# Reading a nanobody interface, substitution by substitution

The target is UPF0213 protein C7433_102344, or possibly one domain of it: MSQHWQLYLIKTAAGLLYTGITTDVTRRLAQHECGRGARALRGKGPLALVYACAAGDRAQASRLEYQVKQLPRQRKLQLVAEQPQSLETWLSAVR

The binder is a nanobody, starting from this sequence: QLQLVESGGGLVQAGGSMRLSCAASGSIIPYNMGWHRQAPGKQRELVAAILGGLAYYDDSVKGRFTISRDNTKNTVYLQMNSLKVEDTAVYYCARSTSALYYFDYWGQGTQVTVSS

Here is the predicted structure of the unmutated complex.
Amino acid sequence: MSQHWQLYLIKTAAGLLYTGITTDVTRRLAQHECGRGARALRGKGPLALVYACAAGDRAQASRLEYQVKQLPRQRKLQLVAEQPQSLETWLSAVR
Amino acid sequence: QLQLVESGGGLVQAGGSMRLSCAASGSIIPYNMGWHRQAPGKQRELVAAILGGLAYYDDSVKGRFTISRDNTKNTVYLQMNSLKVEDTAVYYCARSTSALYYFDYWGQGTQVTVSS
């Protein structure tokens, strides 16, 4: 199984926090910036990468993505401010 | 105005180790922080970058260099092991709020010289 997945958060110019997963954050951010990425990010630049972490295999990355997407905005801002090394540990603590 | 001040450079023999530090005058959160280097006559190149729990390394330094950060001290480190003459360069600390290639604040640099 591939364990090269990454989870990331992007902040738009208007302050929207977008959560995604990918195997290559650098390439994915470039896709978002040129309009080849998520529809929600089109025209929302400049985009800022504000968090990233290793997320294991695809299944684990998808579970983490779902958990982060369900966080209220205030909790996502806390995640960004705290910059945790382990997202799983951080998510368990904020319950 | 944000200042980034590098330290720890100097002369070291090939095979040796050295640790660079970068002290920021303000918060490094939530910024992507990076180390670049520029050898004589060459273009400045990204060596390593760190954000949250994710670190990136140029292929030429993977396994030998380790980037780390201490957010409470607003400091970024570059541990350099198994140094080669080809690692000789001025090393710059930099800050970015976007993709790894768009750094908007730069330090003055610290010289690293690796002798054979």
């Amino acid at each position: 199984m591939s364990q090269h997945w990454q989870l990331y958060l992007i902040k738009t110019a208007a302050g929207l926090l977008y959560t995604g997963i990918t195997t290559d954050v650098t390439r994915r951010l470039a896709q978002h910036e040129c309009g080849r990425g998520a529809r929600a990010l089109r025209g929302k630049g400049p985009l800022a990468l504000v968090y990233a972490c290793a997320a294991g295999d695809r299944a684990q990355a998808s579970r983490l993505e779902y958990q982060v997407k369900q966080l209220p905005r205030q909790r996502k801002l806390q995640l960004v401010a705290e910059q945790p090394q382990s997202l799983e540990t951080w998510l368990s603590a904020v319950r | 105005q944000l200042q980034l001040v590098e330290s720890g450079g100097g002369l070291v023999q090939a095979g040796g180790s050295m640790r660079l530090s970068c002290a920021a005058s303000g918060s490094i959160i939530p910024y992507n922080m990076g180390w670049h280097r520029q050898a004589p006559g060459k273009q400045r190149e990204l060596v390593a970058a760190i954000l949250g729990g994710l670190a990136y390394y140029d292929d030429s330094v993977k396994g030998r260099f380790t980037i780390s950060r201490d957010n409470t001290k607003n400091t970024v480190y570059l541990q350099m092991n198994s140094l080669k003459v080809e690692d000789t360069a001025v090393y710059y600390c930099a800050r970015s709020t976007s993709a790894l290639y768009y750094f908007d604040y730069w330090g003055q640099g610290t010289q690293v010289t690796v002798s054979s």

The site centres on a target strand that includes L49 through C53, flanked by helix residues T26, L29, V80 and A81 and a loop carrying Q83. Below, residues belong to the binder unless marked as the target's, and numbering is sequential along each chain.

All structures and outcomes here come from a structure prediction model rather than measurement, so real binding may differ. Each variant is compared with the current lead, initially the starting design.

## The three CDR loops around target L49

Problem: What does N32→P/A99→G do?

Solution: Predicted affinity rises sharply, and this becomes the current lead. In CDR1, P32 grazes target L49, where N32 has no stable contact. In CDR3, G99 trades packing against target L29 for light contact with target L29 and L49, while T97 loses its backbone hydrogen bond to that L49. These contacts don't explain the gain; altered loop shape might.

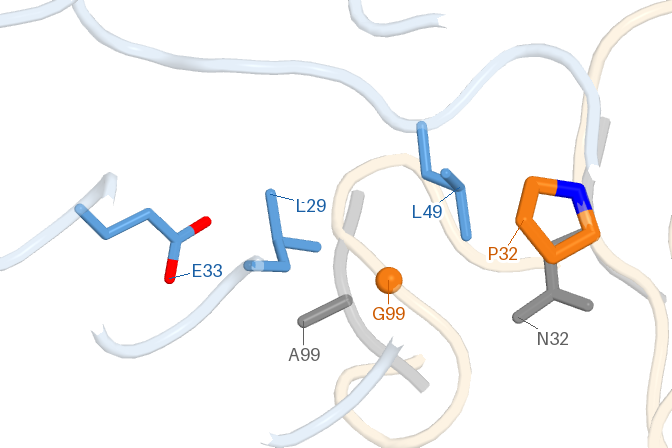
A99→G/N32→P near target L29, E33 and L49, with old side chains gray, new ones orange and target residues blue. Only one of the repeated predictions is pictured each time, with dashes for its possible hydrogen bonds; only those that persist from model to model count as bonds in the text.

Problem: How does I29→S/L51→V/L100→I fare?

Solution: It is a far poorer predicted binder. S29 in CDR1 replaces packing against target A81 with a hydrogen bond to its backbone. The shorter V51 in CDR2 loses target V50, and I100 in CDR3 stops brushing target L49. One polar bond probably cannot repay the lost hydrophobic contact.

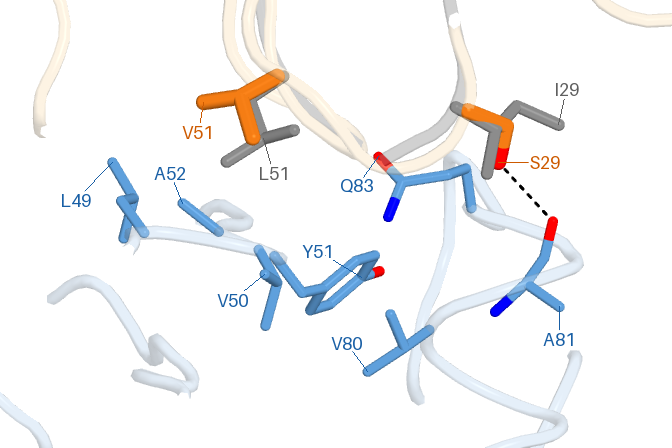
L51→V/I29→S beside target L49, V50, Y51 and A81.

Problem: What about G53→L/S98→G?

Solution: The pair underperforms badly in silico. L53 keeps the backbone bond to target A52 and adds packing against target C53 and Q85, while position 98 remains in light contact. However, I29 loses target A81, and L51 loses target V50 and Y51, suggesting that the added bulk displaces neighbouring contacts.

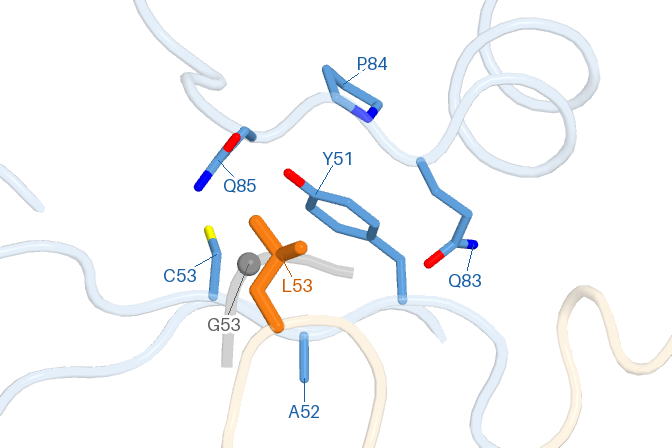
G53→L with target A52, C53 and Q85.

Problem: How does L51→I/G99→L compare?

Solution: It is predicted to bind more tightly and becomes the current lead. I51 holds target V50 and Y51 but loses target L49, and L99 only skims the surface. The gain may be indirect: P32 now packs against target L49, T97 regains its backbone bond there, and L100 settles against target T26.

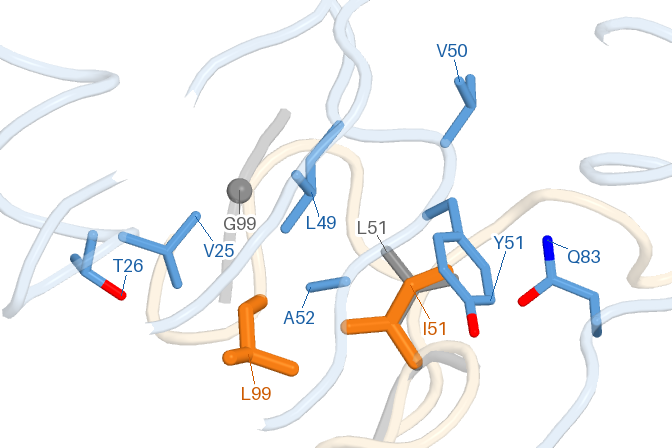
L51→I/G99→L near target T26, L49, V50 and Y51.

## CDR2 and the target strand

Problem: What follows from G53→Y/L99→T?

Solution: Predicted affinity falls steeply, and the model cannot place the binder reliably. In the current lead, G53 bonds backbone to backbone with target A52, a close approach that may leave little room for an aromatic ring.

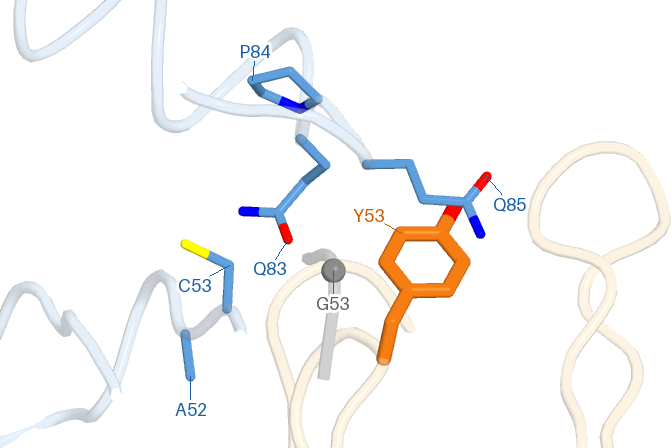
G53→Y beside target A52, C53 and Q85.

Problem: And I29→W/G53→M/L99→S?

Solution: This variant is predicted to bind far more weakly. Its placement is uncertain, so new contacts cannot be read. Larger side chains at 29 and 53 could crowd target A81 and A52, respectively.

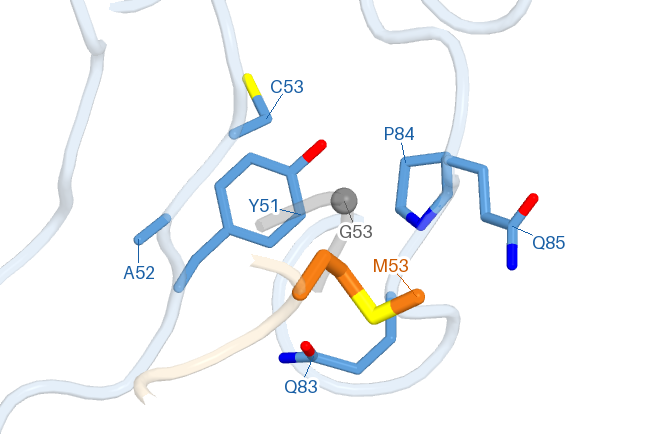
G53→M near target Y51, A52 and C53.

Problem: What is the effect of I51→L/Y56→T/L99→G?

Solution: It outperforms in silico and takes over as the current lead. L51 recovers target L49, I29 adds target Q83, and L100 shifts from target T26 to target L49. The backbone bond to that leucine passes from T97 to S98, while P32 loosens.

Two substitutions are reversions, so only Y56→T separates this design from the earlier N32→P/A99→G lead. Neither tyrosine nor threonine at this CDR2 position touches the target consistently, so the benefit is presumably indirect.

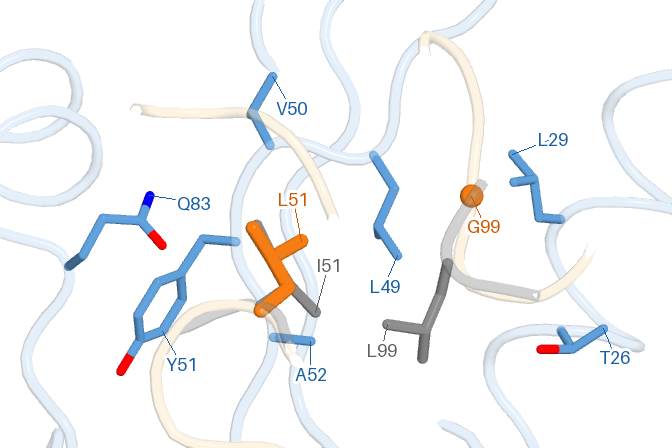
I51→L/L99→G with target L29, L49, V50 and Y51.

Problem: Where does P32→Y/Y101→K land?

Solution: It is a much poorer predicted binder. Y32 gains packing against target L49, but S98 and L100 lose their hold on that residue. K101 also gives up the tyrosine's contact with target T26, perhaps because a flexible, charged chain replaces a flat ring poorly.

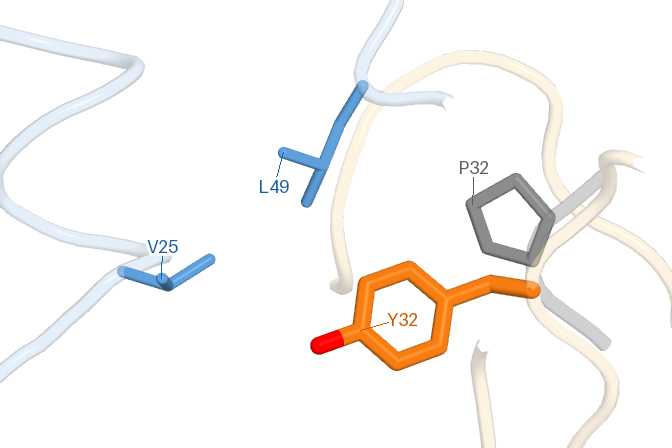
P32→Y beside target V25 and L49.

Problem: What happens with G52→L/G53→I?

Solution: Predicted affinity drops sharply, with no dependable binding geometry. The original glycines hydrogen-bond through their backbones to target Q83 and A52. Glycine allows tight turns that other residues resist, which may matter here.

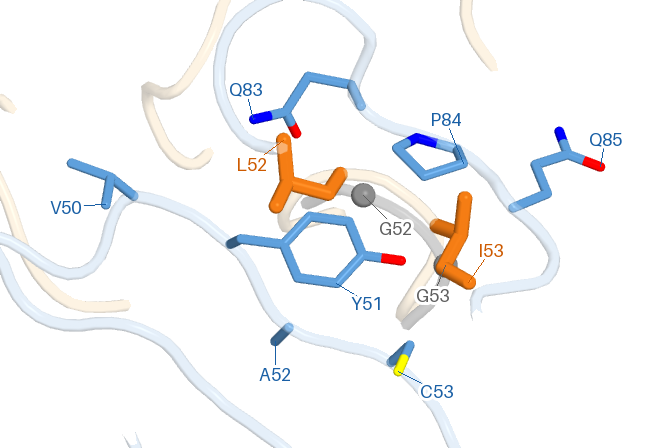
G52→L/G53→I laid onto the earlier design's pose, near target A52 and Q83.

Problem: How about L51→T/G52→P?

Solution: It underperforms heavily in silico, and its pose is unresolved. Threonine offers less hydrophobic surface for target L49, V50 and Y51. Proline restricts the backbone and lacks an amide hydrogen, possibly disrupting the bond to target Q83.

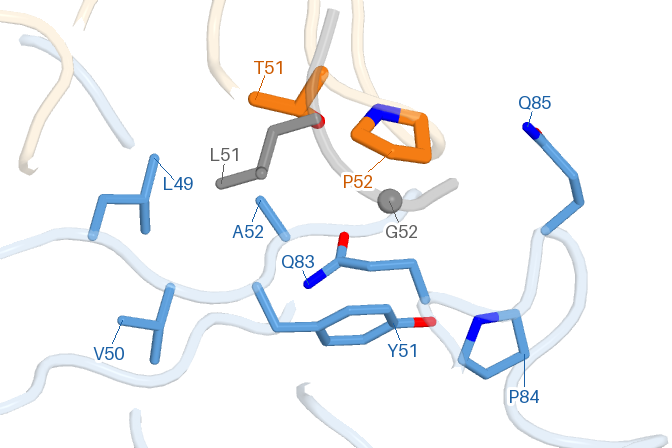
G52→P/L51→T with target L49, Y51 and Q83.

## The helical flanks and the strand between

Problem: What does I29→L/Y101→P change?

Solution: Predicted affinity is about level, and the current lead stays. L29 keeps target Q83 but loses target A81, and P101 gives up target T26. P30 moves from target V50 and V80 to target A81, L51 adds target A52, and L100 replaces S98 in bonding to target L49. The gains and losses appear to cancel.

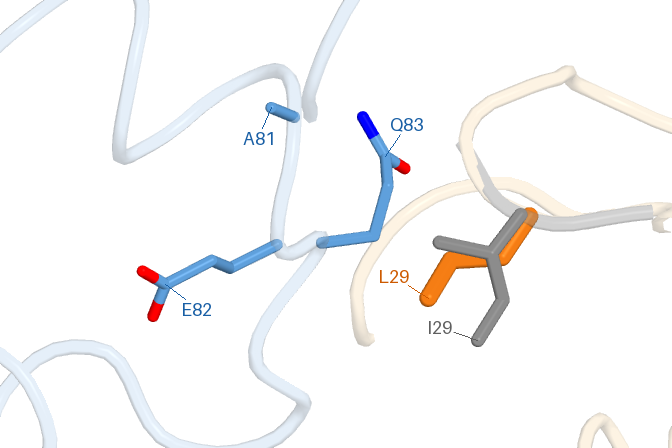
I29→L near target A81, E82 and Q83, with the old binder laid onto the new pose.

Problem: How does L51→I/G53→Y perform?

Solution: Much weaker binding is predicted, without a trustworthy pose. Since I51 appears in an earlier lead, suspicion falls mainly on tyrosine replacing the glycine against target A52, though this pair doesn't isolate it.

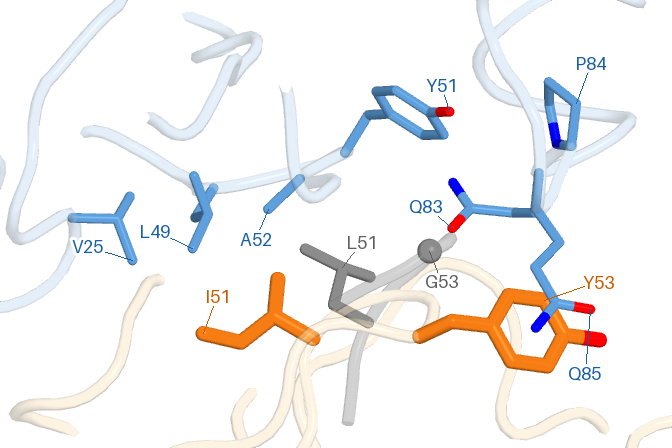
L51→I/G53→Y beside target L49, Y51 and A52.

Problem: What comes of G52→Y/L54→V/G99→E?

Solution: The result is a far poorer predicted binder that the model cannot dock convincingly. In the current lead, L54 rests against target Q6, A52 and C53 and bonds to that alanine's backbone. Valine shortens its reach, tyrosine may strain the turn, and glutamate puts charge near target L29 and L49; any could contribute.

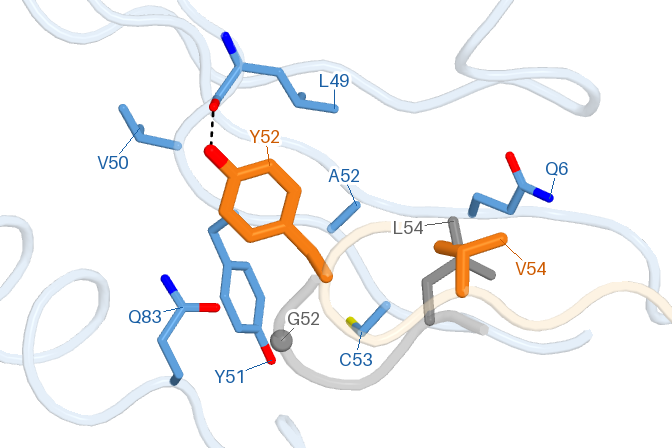
G52→Y/L54→V near target Q6, A52, C53 and Q83.

Problem: And I29→V/P32→Y?

Solution: Predicted affinity falls a long way. The smaller V29 only brushes target A81 and Q83, Y32 finds no lasting contact, and L100 comes off target L49. Both variants carrying Y32 lose that L100 packing, hinting that P32 helps position CDR3.

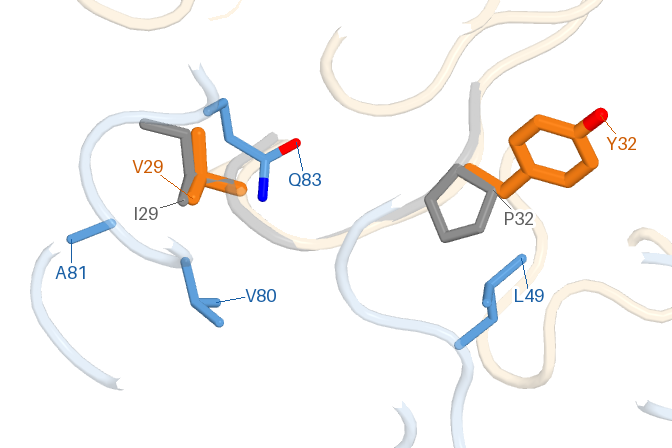
I29→V/P32→Y with target L49, A81 and Q83.

## Position 51 and the surrounding loops

Problem: What does L51→I/L100→F do?

Solution: It underperforms in silico. I51 keeps the same partners, but F100 loses target L49 and only grazes target T26, and the S98 backbone bond disappears. The ring may fit this spot less well than leucine.

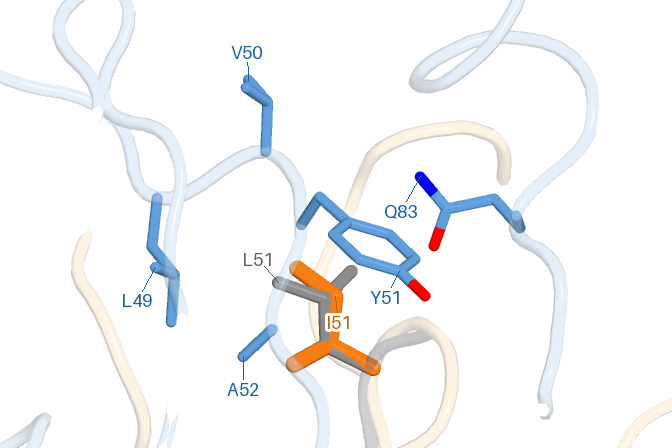
L51→I beside target L49, V50 and Y51.

Problem: How does G53→R/L100→F/Y101→V fare?

Solution: It is predicted to bind far more weakly, with no reliable placement. The replaced residues contact target A52, L49 and T26, respectively, so both CDR2 and CDR3 may be disturbed.

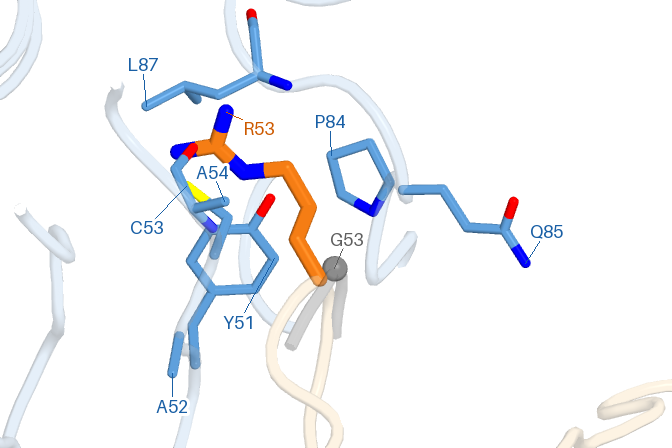
G53→R laid onto the earlier design's pose, near target A52, C53 and Q85.

Problem: What about L51→V/G52→Y/L100→N?

Solution: Predicted affinity plunges, and the new contacts are uncertain. Both original leucines lie against target L49, which a shorter valine and a polar asparagine would probably cover poorly. Y52 may also upset the backbone bond to target Q83.

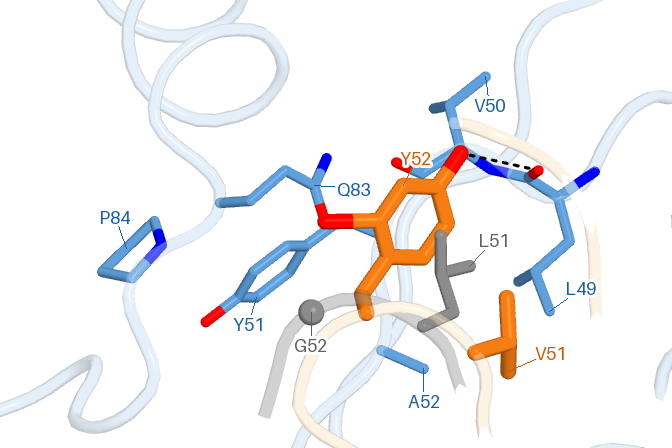
G52→Y/L51→V with target L49, V50, Y51 and Q83.

Problem: How does I29→T/L51→I compare?

Solution: It is a poorer predicted binder. I51 retains its partners, while T29 keeps target A81 but loses target Q83. Threonine's shorter reach is a plausible cause, although isoleucine's different branching at 51 may contribute.

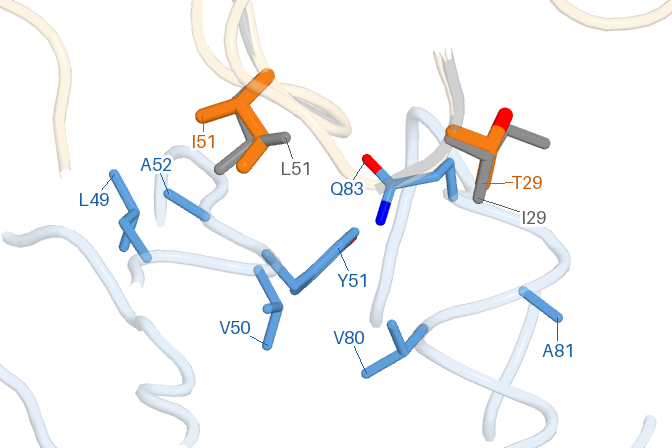
L51→I/I29→T near target L49, Y51, A81 and Q83.

## What this target wants

The best design overall carries N32→P/Y56→T/A99→G and is predicted to bind far more tightly than the start, with a confidently modelled interface: QLQLVESGGGLVQAGGSMRLSCAASGSIIPYPMGWHRQAPGKQRELVAAILGGLATYDDSVKGRFTISRDNTKNTVYLQMNSLKVEDTAVYYCARSTSGLYYFDYWGQGTQVTVSS

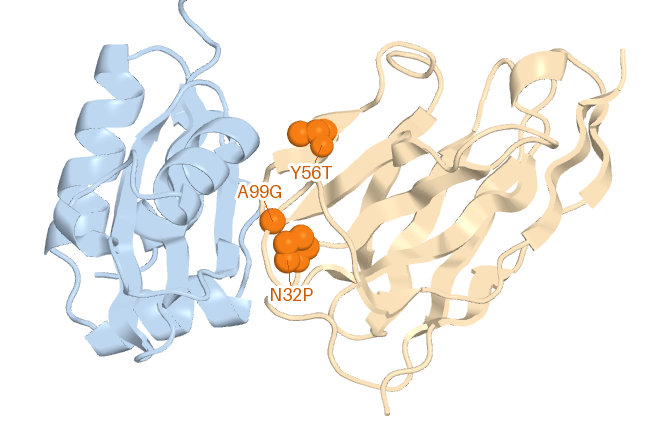
The final complex, with the target pale blue, the binder pale orange and side chains that differ from the start as orange spheres.

The predictions favor backbone pairing with the target strand: G53 and L54 bond to target A52, and S98 to target L49, while G52 bonds to Q83 in the target's loop. Hydrophobic side chains surround these bonds, with leucines at 51, 54 and 100 along the strand, P30 against target V50 and V80, and an isoleucine-sized residue at 29 reaching target Q83. Y101 covers target T26, although proline is tolerated there alongside I29→L.

The model also prefers T56 to tyrosine, apparently indirectly, and every improved lead carries P32 with either glycine or leucine at 99.

Above all, the predictions argue against replacing G52 or G53: every variant that does so fares far worse, though always with other substitutions present. Shorter or polar residues at 29 and 51, tyrosine at 32 and replacements for L100 also look unfavorable, with the same caveat.